Nanobody substitutions against photosystem reaction center subunit H

The target was photosystem reaction center subunit H from Archaea, possibly a single domain of it: MIKMLDEISRFSNMQVYTNQGVQLGTVENVVLDVTNSKVDALYISGTNPILVEDSVNLNVPYRWIQAVGDIIILKYFPGKVALKKETEEKVEEE

The starting nanobody, numbered sequentially rather than by an antibody scheme: EVQLVESGGGLVQPGGSLRLSCAASGRTFSILFMGWFRQAPGQEREFVALIGWRSNGEDYSDSAKGRFTISRDNAKNTVYLQMNSLKPEDTGVYFCAALVPESSGEFYWGQGTQVTVSS

The two are predicted to dock like this:
Amino acid sequence: MIKMLDEISRFSNMQVYTNQGVQLGTVENVVLDVTNSKVDALYISGTNPILVEDSVNLNVPYRWIQAVGDIIILKYFPGKVALKKETEEKVEEE
Amino acid sequence: EVQLVESGGGLVQPGGSLRLSCAASGRTFSILFMGWFRQAPGQEREFVALIGWRSNGEDYSDSAKGRFTISRDNAKNTVYLQMNSLKPEDTGVYFCAALVPESSGEFYWGQGTQVTVSS
Repeated sequence: MIKMLDEISRFSNMQVYTNQGVQLGTVENVVLDVTNSKVDALYISGTNPILVEDSVNLNVPYRWIQAVGDIIILKYFPGKVALKKETEEKVEEE
Repeated sequence: EVQLVESGGGLVQPGGSLRLSCAASGRTFSILFMGWFRQAPGQEREFVALIGWRSNGEDYSDSAKGRFTISRDNAKNTVYLQMNSLKPEDTGVYFCAALVPESSGEFYWGQGTQVTVSS
């Protein structure tokens, strides 16, 4: 319990960078998989318009995170996210 | 502003070792993190290793773990990358990167040093 809460609070406000070192945005919230008691995704706000059309907020799958100290580096990011039906975009790895 | 100068690249056979250095100058007291990215021919630049400048902590890409070690010498404003058990896949230009708190949150970049692993 305390360890999981500590981990969640550490992600808040972390700057997120792509594997190429390009700023993606900032962690606003953490999406939990309550059934399995693990982090499912990070909700990213303030997204870089070069990477994300209209700077929409994103959910980034946790499996893409390489997490480093006070900032986050992703293992993978698909280059550019185009708008698809408002509010949230999922970044899919394939 | 921070300026970064890499050195230590070269040609090495598979299984060999190289030690890269990156000297920082300018407003170095504001550096939060330093690290290394690399770019192979025809590929996008990719993360290799990162180390906290004033905090403890270091991290590596999956491909670097177990073979590469990042370290720092704050007195010399220098970060090092010890690369062991080098493979042809490690060939590329290695860029030093530094993160500072001011402005847009972008990395400062060096000009890169070539590493070629070839038999």

All structures were computed rather than measured, and each verdict on binding is a prediction based on a modeled interface.

1. Swapping in L99->K, in CDR3, gave a binder predicted to be stronger than the starting sequence. The leucine had packed against target Y17 and I71, whereas the lysine only grazed target Q15 and Y17. The new contacts lay elsewhere: binder S55 hydrogen-bonded to target D70, the backbone of binder D62 bonded to target Q66, and binder D59 settled on target A67. Binder L50 and D59 both left target V68. The benefit may therefore have come from a small shift of the whole interface. This design became the parent sequence.

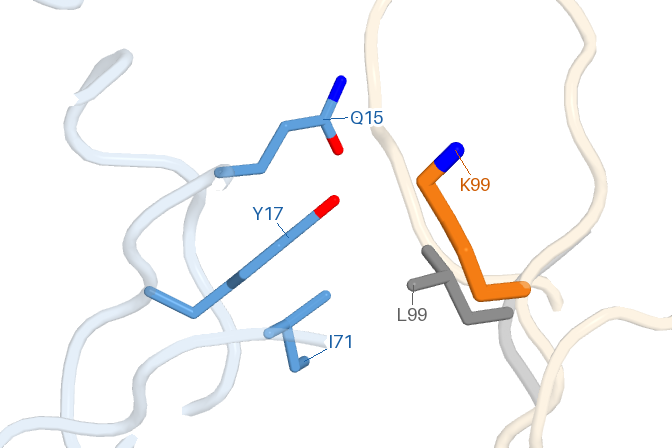
L99->K beside target Q15, Y17 and I71, with the old side chain gray, the new one orange and target residues blue. These views use one predicted model apiece and draw its polar contacts as dashes; the text counts only contacts that most of the models share.

2. The variant with G52->N and S55->Y in CDR2 and F107->N in CDR3 lost much of its predicted affinity. Binder G52 had lain at the edge of target D70, S55 had hydrogen-bonded to that aspartate, and F107 had covered target Y17, G21 and I71. The variant had no reliable docked position. A bulkier hydroxyl-bearing residue at 55 or the lost ring at 107 could have been responsible, but the effects could not be separated.

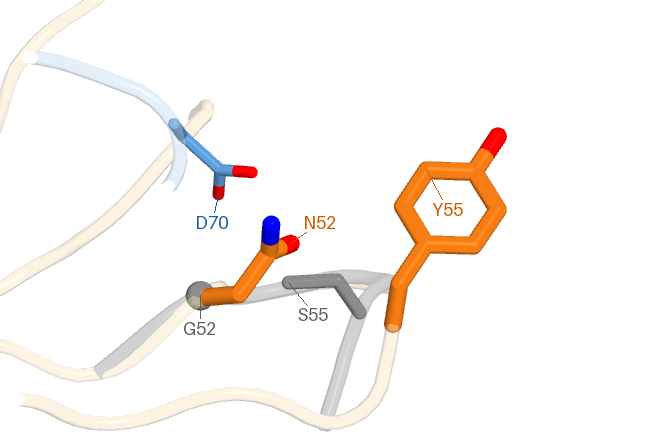
S55->Y and G52->N near target D70, overlaid on the parent's pose.

3. The E106->W variant, changed in CDR3, was compared with the parent sequence, and its predicted binding was far worse. The glutamate had only brushed target Y17, yet with tryptophan the complex could not be modeled with confidence. The old contact did not explain so large a loss. Possibly the bulky indole crowded the interface or reshaped the loop.

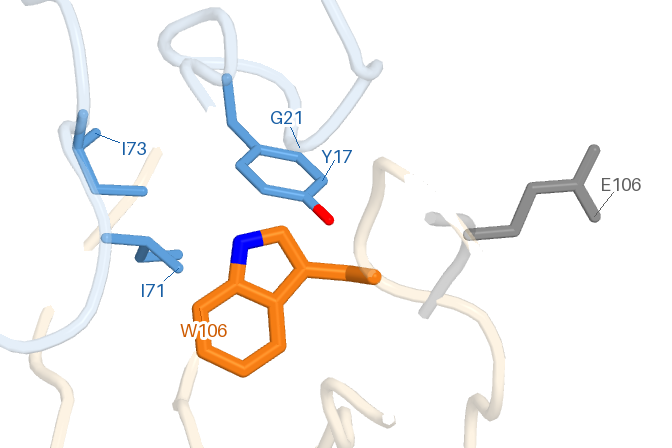
E106->W near target Y17, G21, I71 and I73, overlaid on the parent's pose.

4. With G52->T, E106->K and F107->M, binding was expected to be weaker than the parent's. Binder T52 packed against target D70, but K106 had no lasting contact, and M107 kept target Y17 and G21 while losing I71. Binder L50 gained target I73, the backbone bond to target Q66 passed from binder D62 to Y60, and binder E44 left target Q20. Thinner cover of I71 or the charge reversal at 106 may have outweighed the gains.

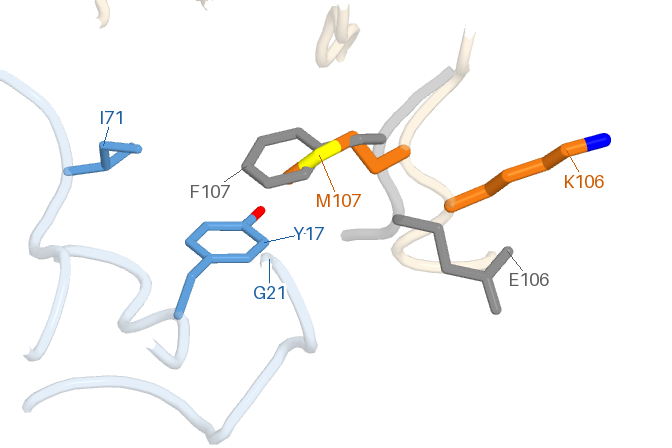
F107->M and E106->K with target Y17, G21 and I71.

5. Introducing G57->S in CDR2 with G105->F and F107->Q in CDR3 produced a stronger predicted binder. Binder G105 had offered a backbone hydrogen bond to target Y17; the phenylalanine instead lay against target Q23, T47, N48 and P49, a loop surface that a flat ring can cover well. Binder Q107 gave up target I71, stayed on Y17 and hydrogen-bonded to the G21 backbone. Binder S57 came within light reach of target G69 and D70. Elsewhere, binder F33 gained target Y17 and K99 bonded to target Q23, although binder E44 left target Q20. The substitutions shared the credit and were all carried into the new parent sequence.

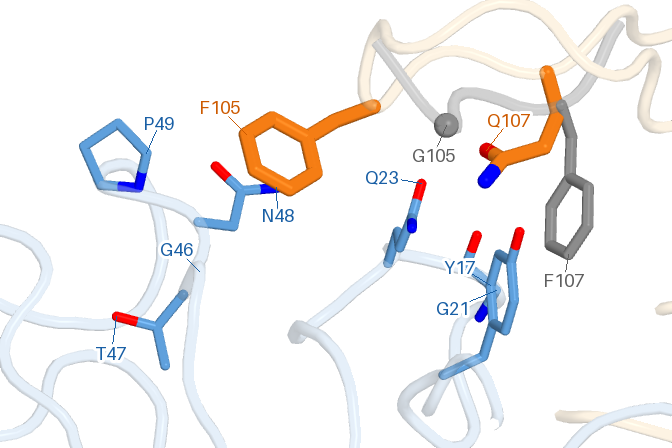
G105->F and F107->Q with target Y17, G21, Q23, N48 and P49, the old binder overlaid on the new pose.

6. The variant combining F33->L in CDR1 with L50->T and G52->P in CDR2 suffered a large drop in predicted affinity. Binder F33 had rested on target Y17 and I71, L50 on I71, and G52 lightly on D70. No trustworthy pose remained. Shrinking both side chains over I71 plausibly weakened a hydrophobic cluster, and proline may also have strained the backbone.

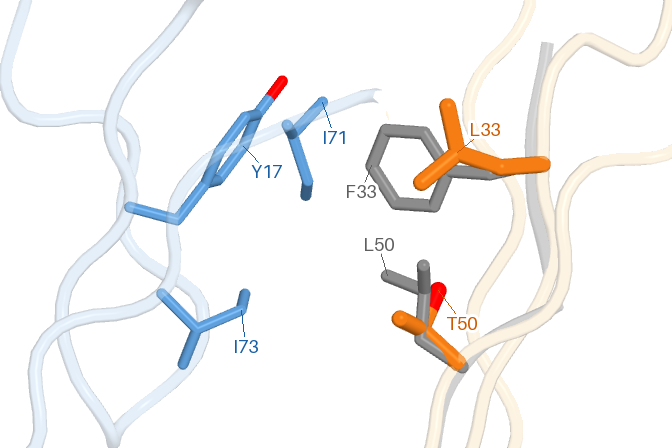
F33->L and L50->T near target Y17, I71 and I73, overlaid on the parent's pose.

7. The CDR3 variant S104->K, F105->L and Q107->R was judged far worse than the parent sequence in predicted binding. Binder S104 had only skimmed target Q23, but F105 had covered the surface from Q23 to P49, and Q107 had engaged target Y17 and G21. The new placement was uncertain. Leucine lacks the ring's broad face, and arginine may have been too long to reproduce the glutamine's bond.

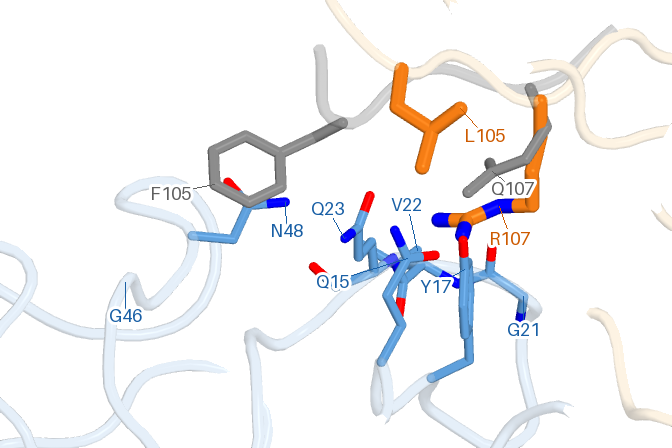
F105->L and Q107->R near target Y17, G21, Q23 and N48, overlaid on the parent's pose.

8. For S57->Y, S104->K and F105->W, the expectation was much weaker binding than the parent's. Both binder serines had been marginal, S57 near target G69 and D70 and S104 near Q23, while F105 had sat against target Q23 and T47 to P49. The model found no convincing arrangement. Position 105 stayed aromatic, so either the larger ring fitted poorly or the accompanying substitutions interfered.

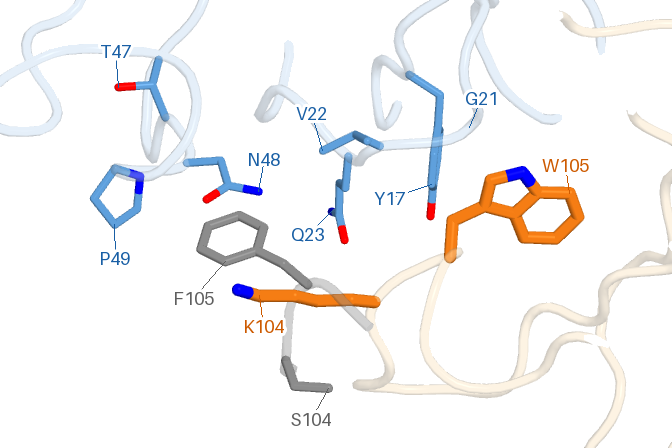
F105->W and S104->K near target Q23, T47, N48 and P49, overlaid on the parent's pose.

9. Putting G52->A, S57->G and D59->R into CDR2 left a far weaker predicted binder, without a dependable pose. Binder G52 and S57 had made only glancing contact around target D70, and D59 had packed against target A67. Since glycine at 57 had been compatible with docking earlier, suspicion fell more on the other changes, particularly the long, oppositely charged arginine, though neither was tested alone.

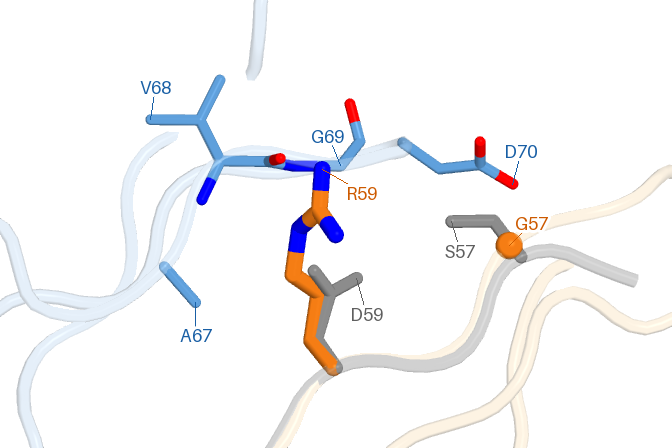
D59->R and S57->G near target A67, V68, G69 and D70, overlaid on the parent's pose.

10. The F105->H variant lost a great deal of predicted affinity. The phenylalanine had packed on target Q23, T47, N48 and P49, and with histidine the binder could no longer be placed reliably. This substitution isolated the position. Imidazole is flat too, but smaller and more polar, which suggested that this parent relied on a broad, nonpolar ring there.

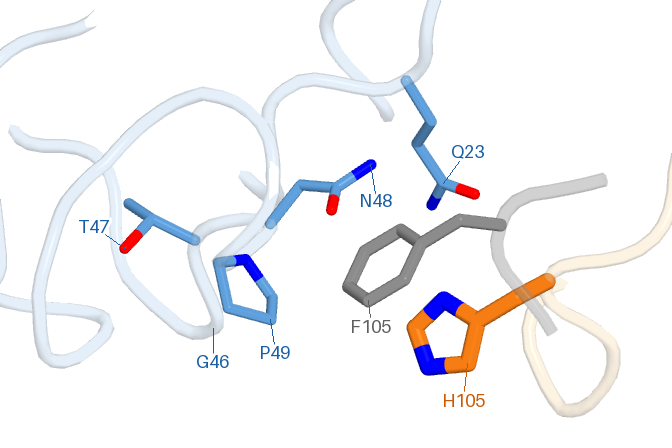
F105->H with target Q23, G46, T47, N48 and P49.

11. The CDR2 variant L50->E, S57->Y and D59->E was set against the parent sequence, and its predicted binding came out far worse. Binder L50 had contacted target I71, D59 had contacted A67, and S57 had lain just beside G69 and D70. No well-defined complex emerged. A carboxylate against an isoleucine, near the acidic D70, was a plausible liability, as was the added bulk at 57.

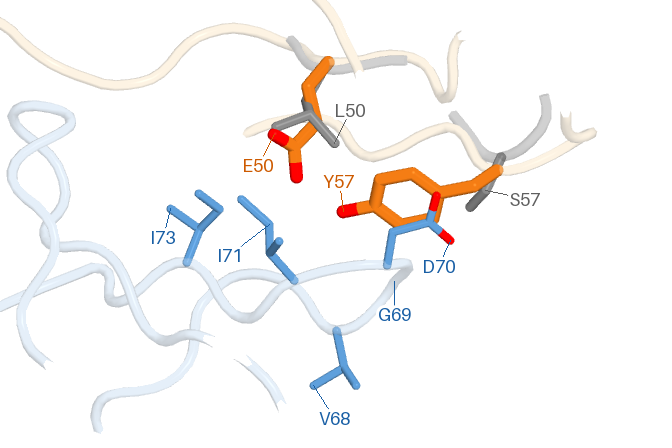
L50->E and S57->Y near target V68, D70, I71 and I73, overlaid on the parent's pose.

12. With L32->F in CDR1, G52->M in CDR2 and S104->K in CDR3, binding was expected to be stronger than the parent's. Binder L32 had made no consistent contact, but F32 reached target I71. Binder M52 packed on target D70 and I71, where glycine had hardly met D70. K104, like the serine, only skimmed target Q23. Binder F47 lost its packing on target Q66, and Q107 its packing on target Y17. Fuller nonpolar cover of I71 was the likeliest benefit, and the lysine shared with designs 7 and 8 was evidently tolerable here. This became the parent sequence.

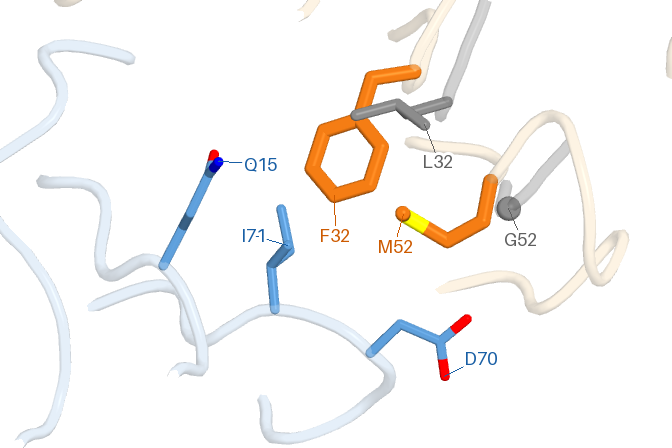
G52->M and L32->F with target Q15, D70 and I71.

13. Swapping in F33->I, K99->H and F105->L made the predicted binder far weaker. Binder F33 had spanned target Y17 and I71, K99 had hydrogen-bonded to target Q23, and F105 had covered Q23 and the loop around N48. The docking became uncertain. Aliphatic replacements probably covered less surface than the rings, and histidine may have been too short to reach Q23.

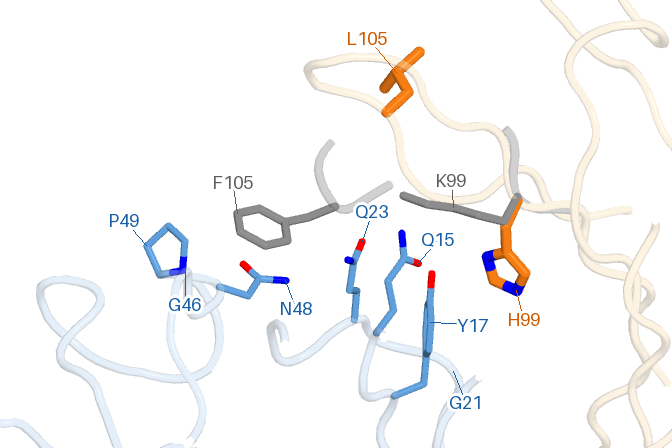
F105->L and K99->H near target Y17, Q23, N48 and P49, overlaid on the parent's pose.

14. The L50->W, S55->D and F105->T variant showed a steep fall in predicted affinity and yielded no credible pose. Binder L50 had fitted against target I71 and I73, S55 had bonded to target D70, and F105 had rested by P49. Each change carried a risk: tryptophan could crowd the isoleucines, aspartate could repel D70, and threonine removed the ring.

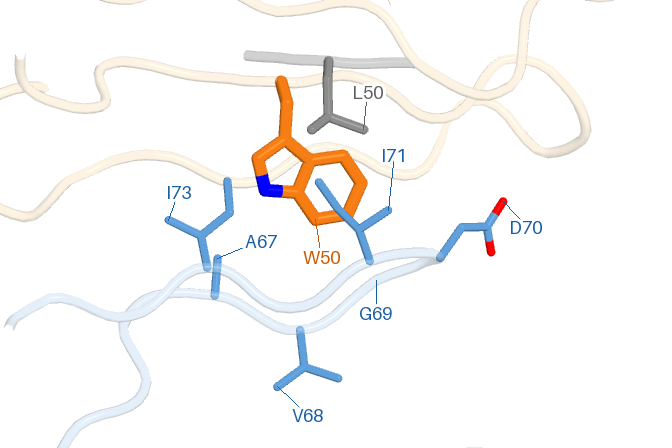
L50->W with target V68, D70, I71 and I73.

15. The variant F33->I, L50->N and F105->V was assessed against the parent sequence, and its predicted binding was far poorer. These binder positions had packed, respectively, on target Y17 and I71, on I71 and I73, and on the Q23 and P49 surface. The variant's position could not be established. Smaller or more polar side chains presumably eroded packing in both regions.

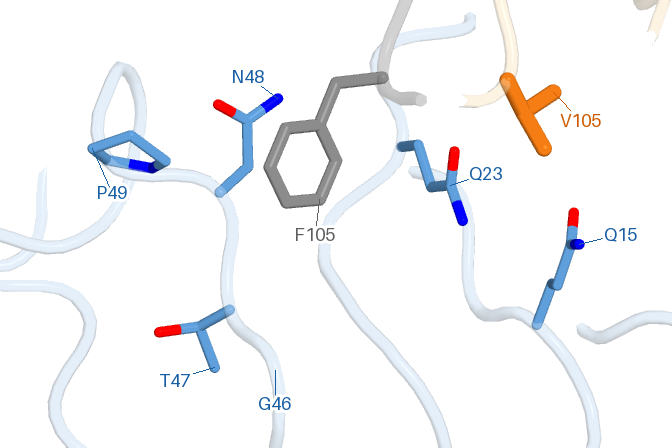
F105->V near target Q23, T47, N48 and P49, overlaid on the parent's pose.

16. For M52->T, binding was expected to be on par with the parent's. The methionine had packed on target D70 and I71. Threonine lost I71 but stayed against D70 and hydrogen-bonded to it, while binder Q107 regained target Y17. These gains apparently offset the lost packing, which also suggested that T52 had not been the main problem in design 4. The parent sequence kept M52.

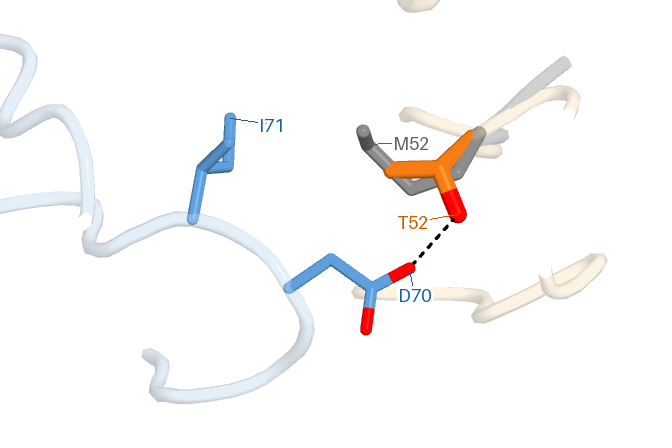
M52->T with target D70 and I71.

17. Swapping in L50->I, K104->I and F105->Y gave a much weaker predicted binder. Binder I50 kept the leucine's contacts with target I71 and I73, and I104 packed on target Q23 and N48, more than the lysine had done. Binder Y105 retained target N48 and P49 but lost Q23 and T47. The added hydroxyl may have displaced the ring, although the contacts did not fully explain so large a loss.

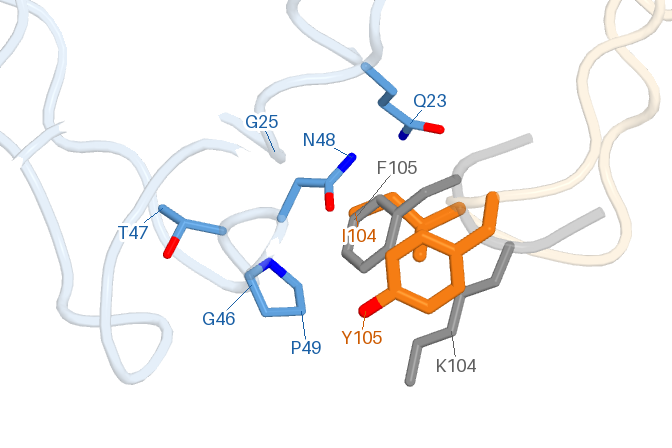
F105->Y and K104->I with target Q23, T47, N48 and P49.

The best design overall was design 12, carrying L32->F, G52->M, G57->S, L99->K, S104->K, G105->F and F107->Q. It was predicted to bind far better than the starting nanobody, with moderate confidence in the modeled interface.

Its sequence was: EVQLVESGGGLVQPGGSLRLSCAASGRTFSIFFMGWFRQAPGQEREFVALIMWRSNSEDYSDSAKGRFTISRDNAKNTVYLQMNSLKPEDTGVYFCAAKVPESKFEQYWGQGTQVTVSS

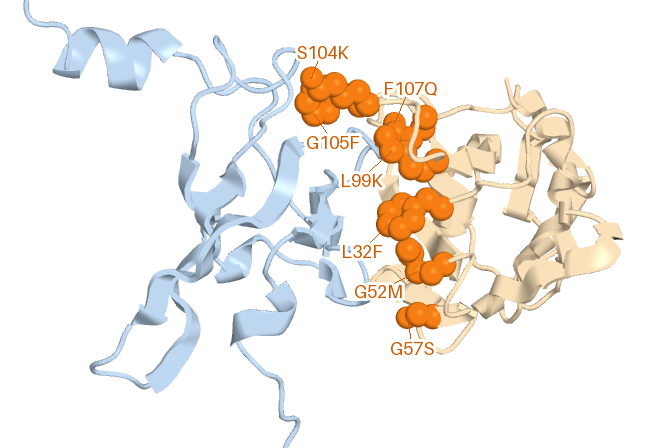
The whole final complex, with the target pale blue, the binder pale orange and the side chains that differ from the start as orange spheres.

The predictions favored a nonpolar cluster around target I71, supplied by binder F32, F33, L50 and M52, with F33 also reaching target Y17 and L50 reaching I73. Position 52 accepted either methionine or a threonine bonded to target D70. Against target Q23 and T47 to P49, they favored phenylalanine at binder position 105. Every design that replaced it fared far worse, though only histidine was tested alone.

The favored polar partners were binder S55 for target D70, K99 for Q23 and Q107 for the G21 backbone. The framework, never substituted, also carried much of the interface: binder F37, E44, R45, F47 and W109 held the target's N19 to G21 loop through packing and hydrogen bonds, and D62 bonded to target Q66.

The clearest things to avoid, by these predictions, were histidine at 105 and tryptophan at 106. Combined substitutions argued more tentatively against losing the ring at 33, placing polar or oversized residues at 50, replacing S55 beside target D70, and adding bulk at 57 or 59.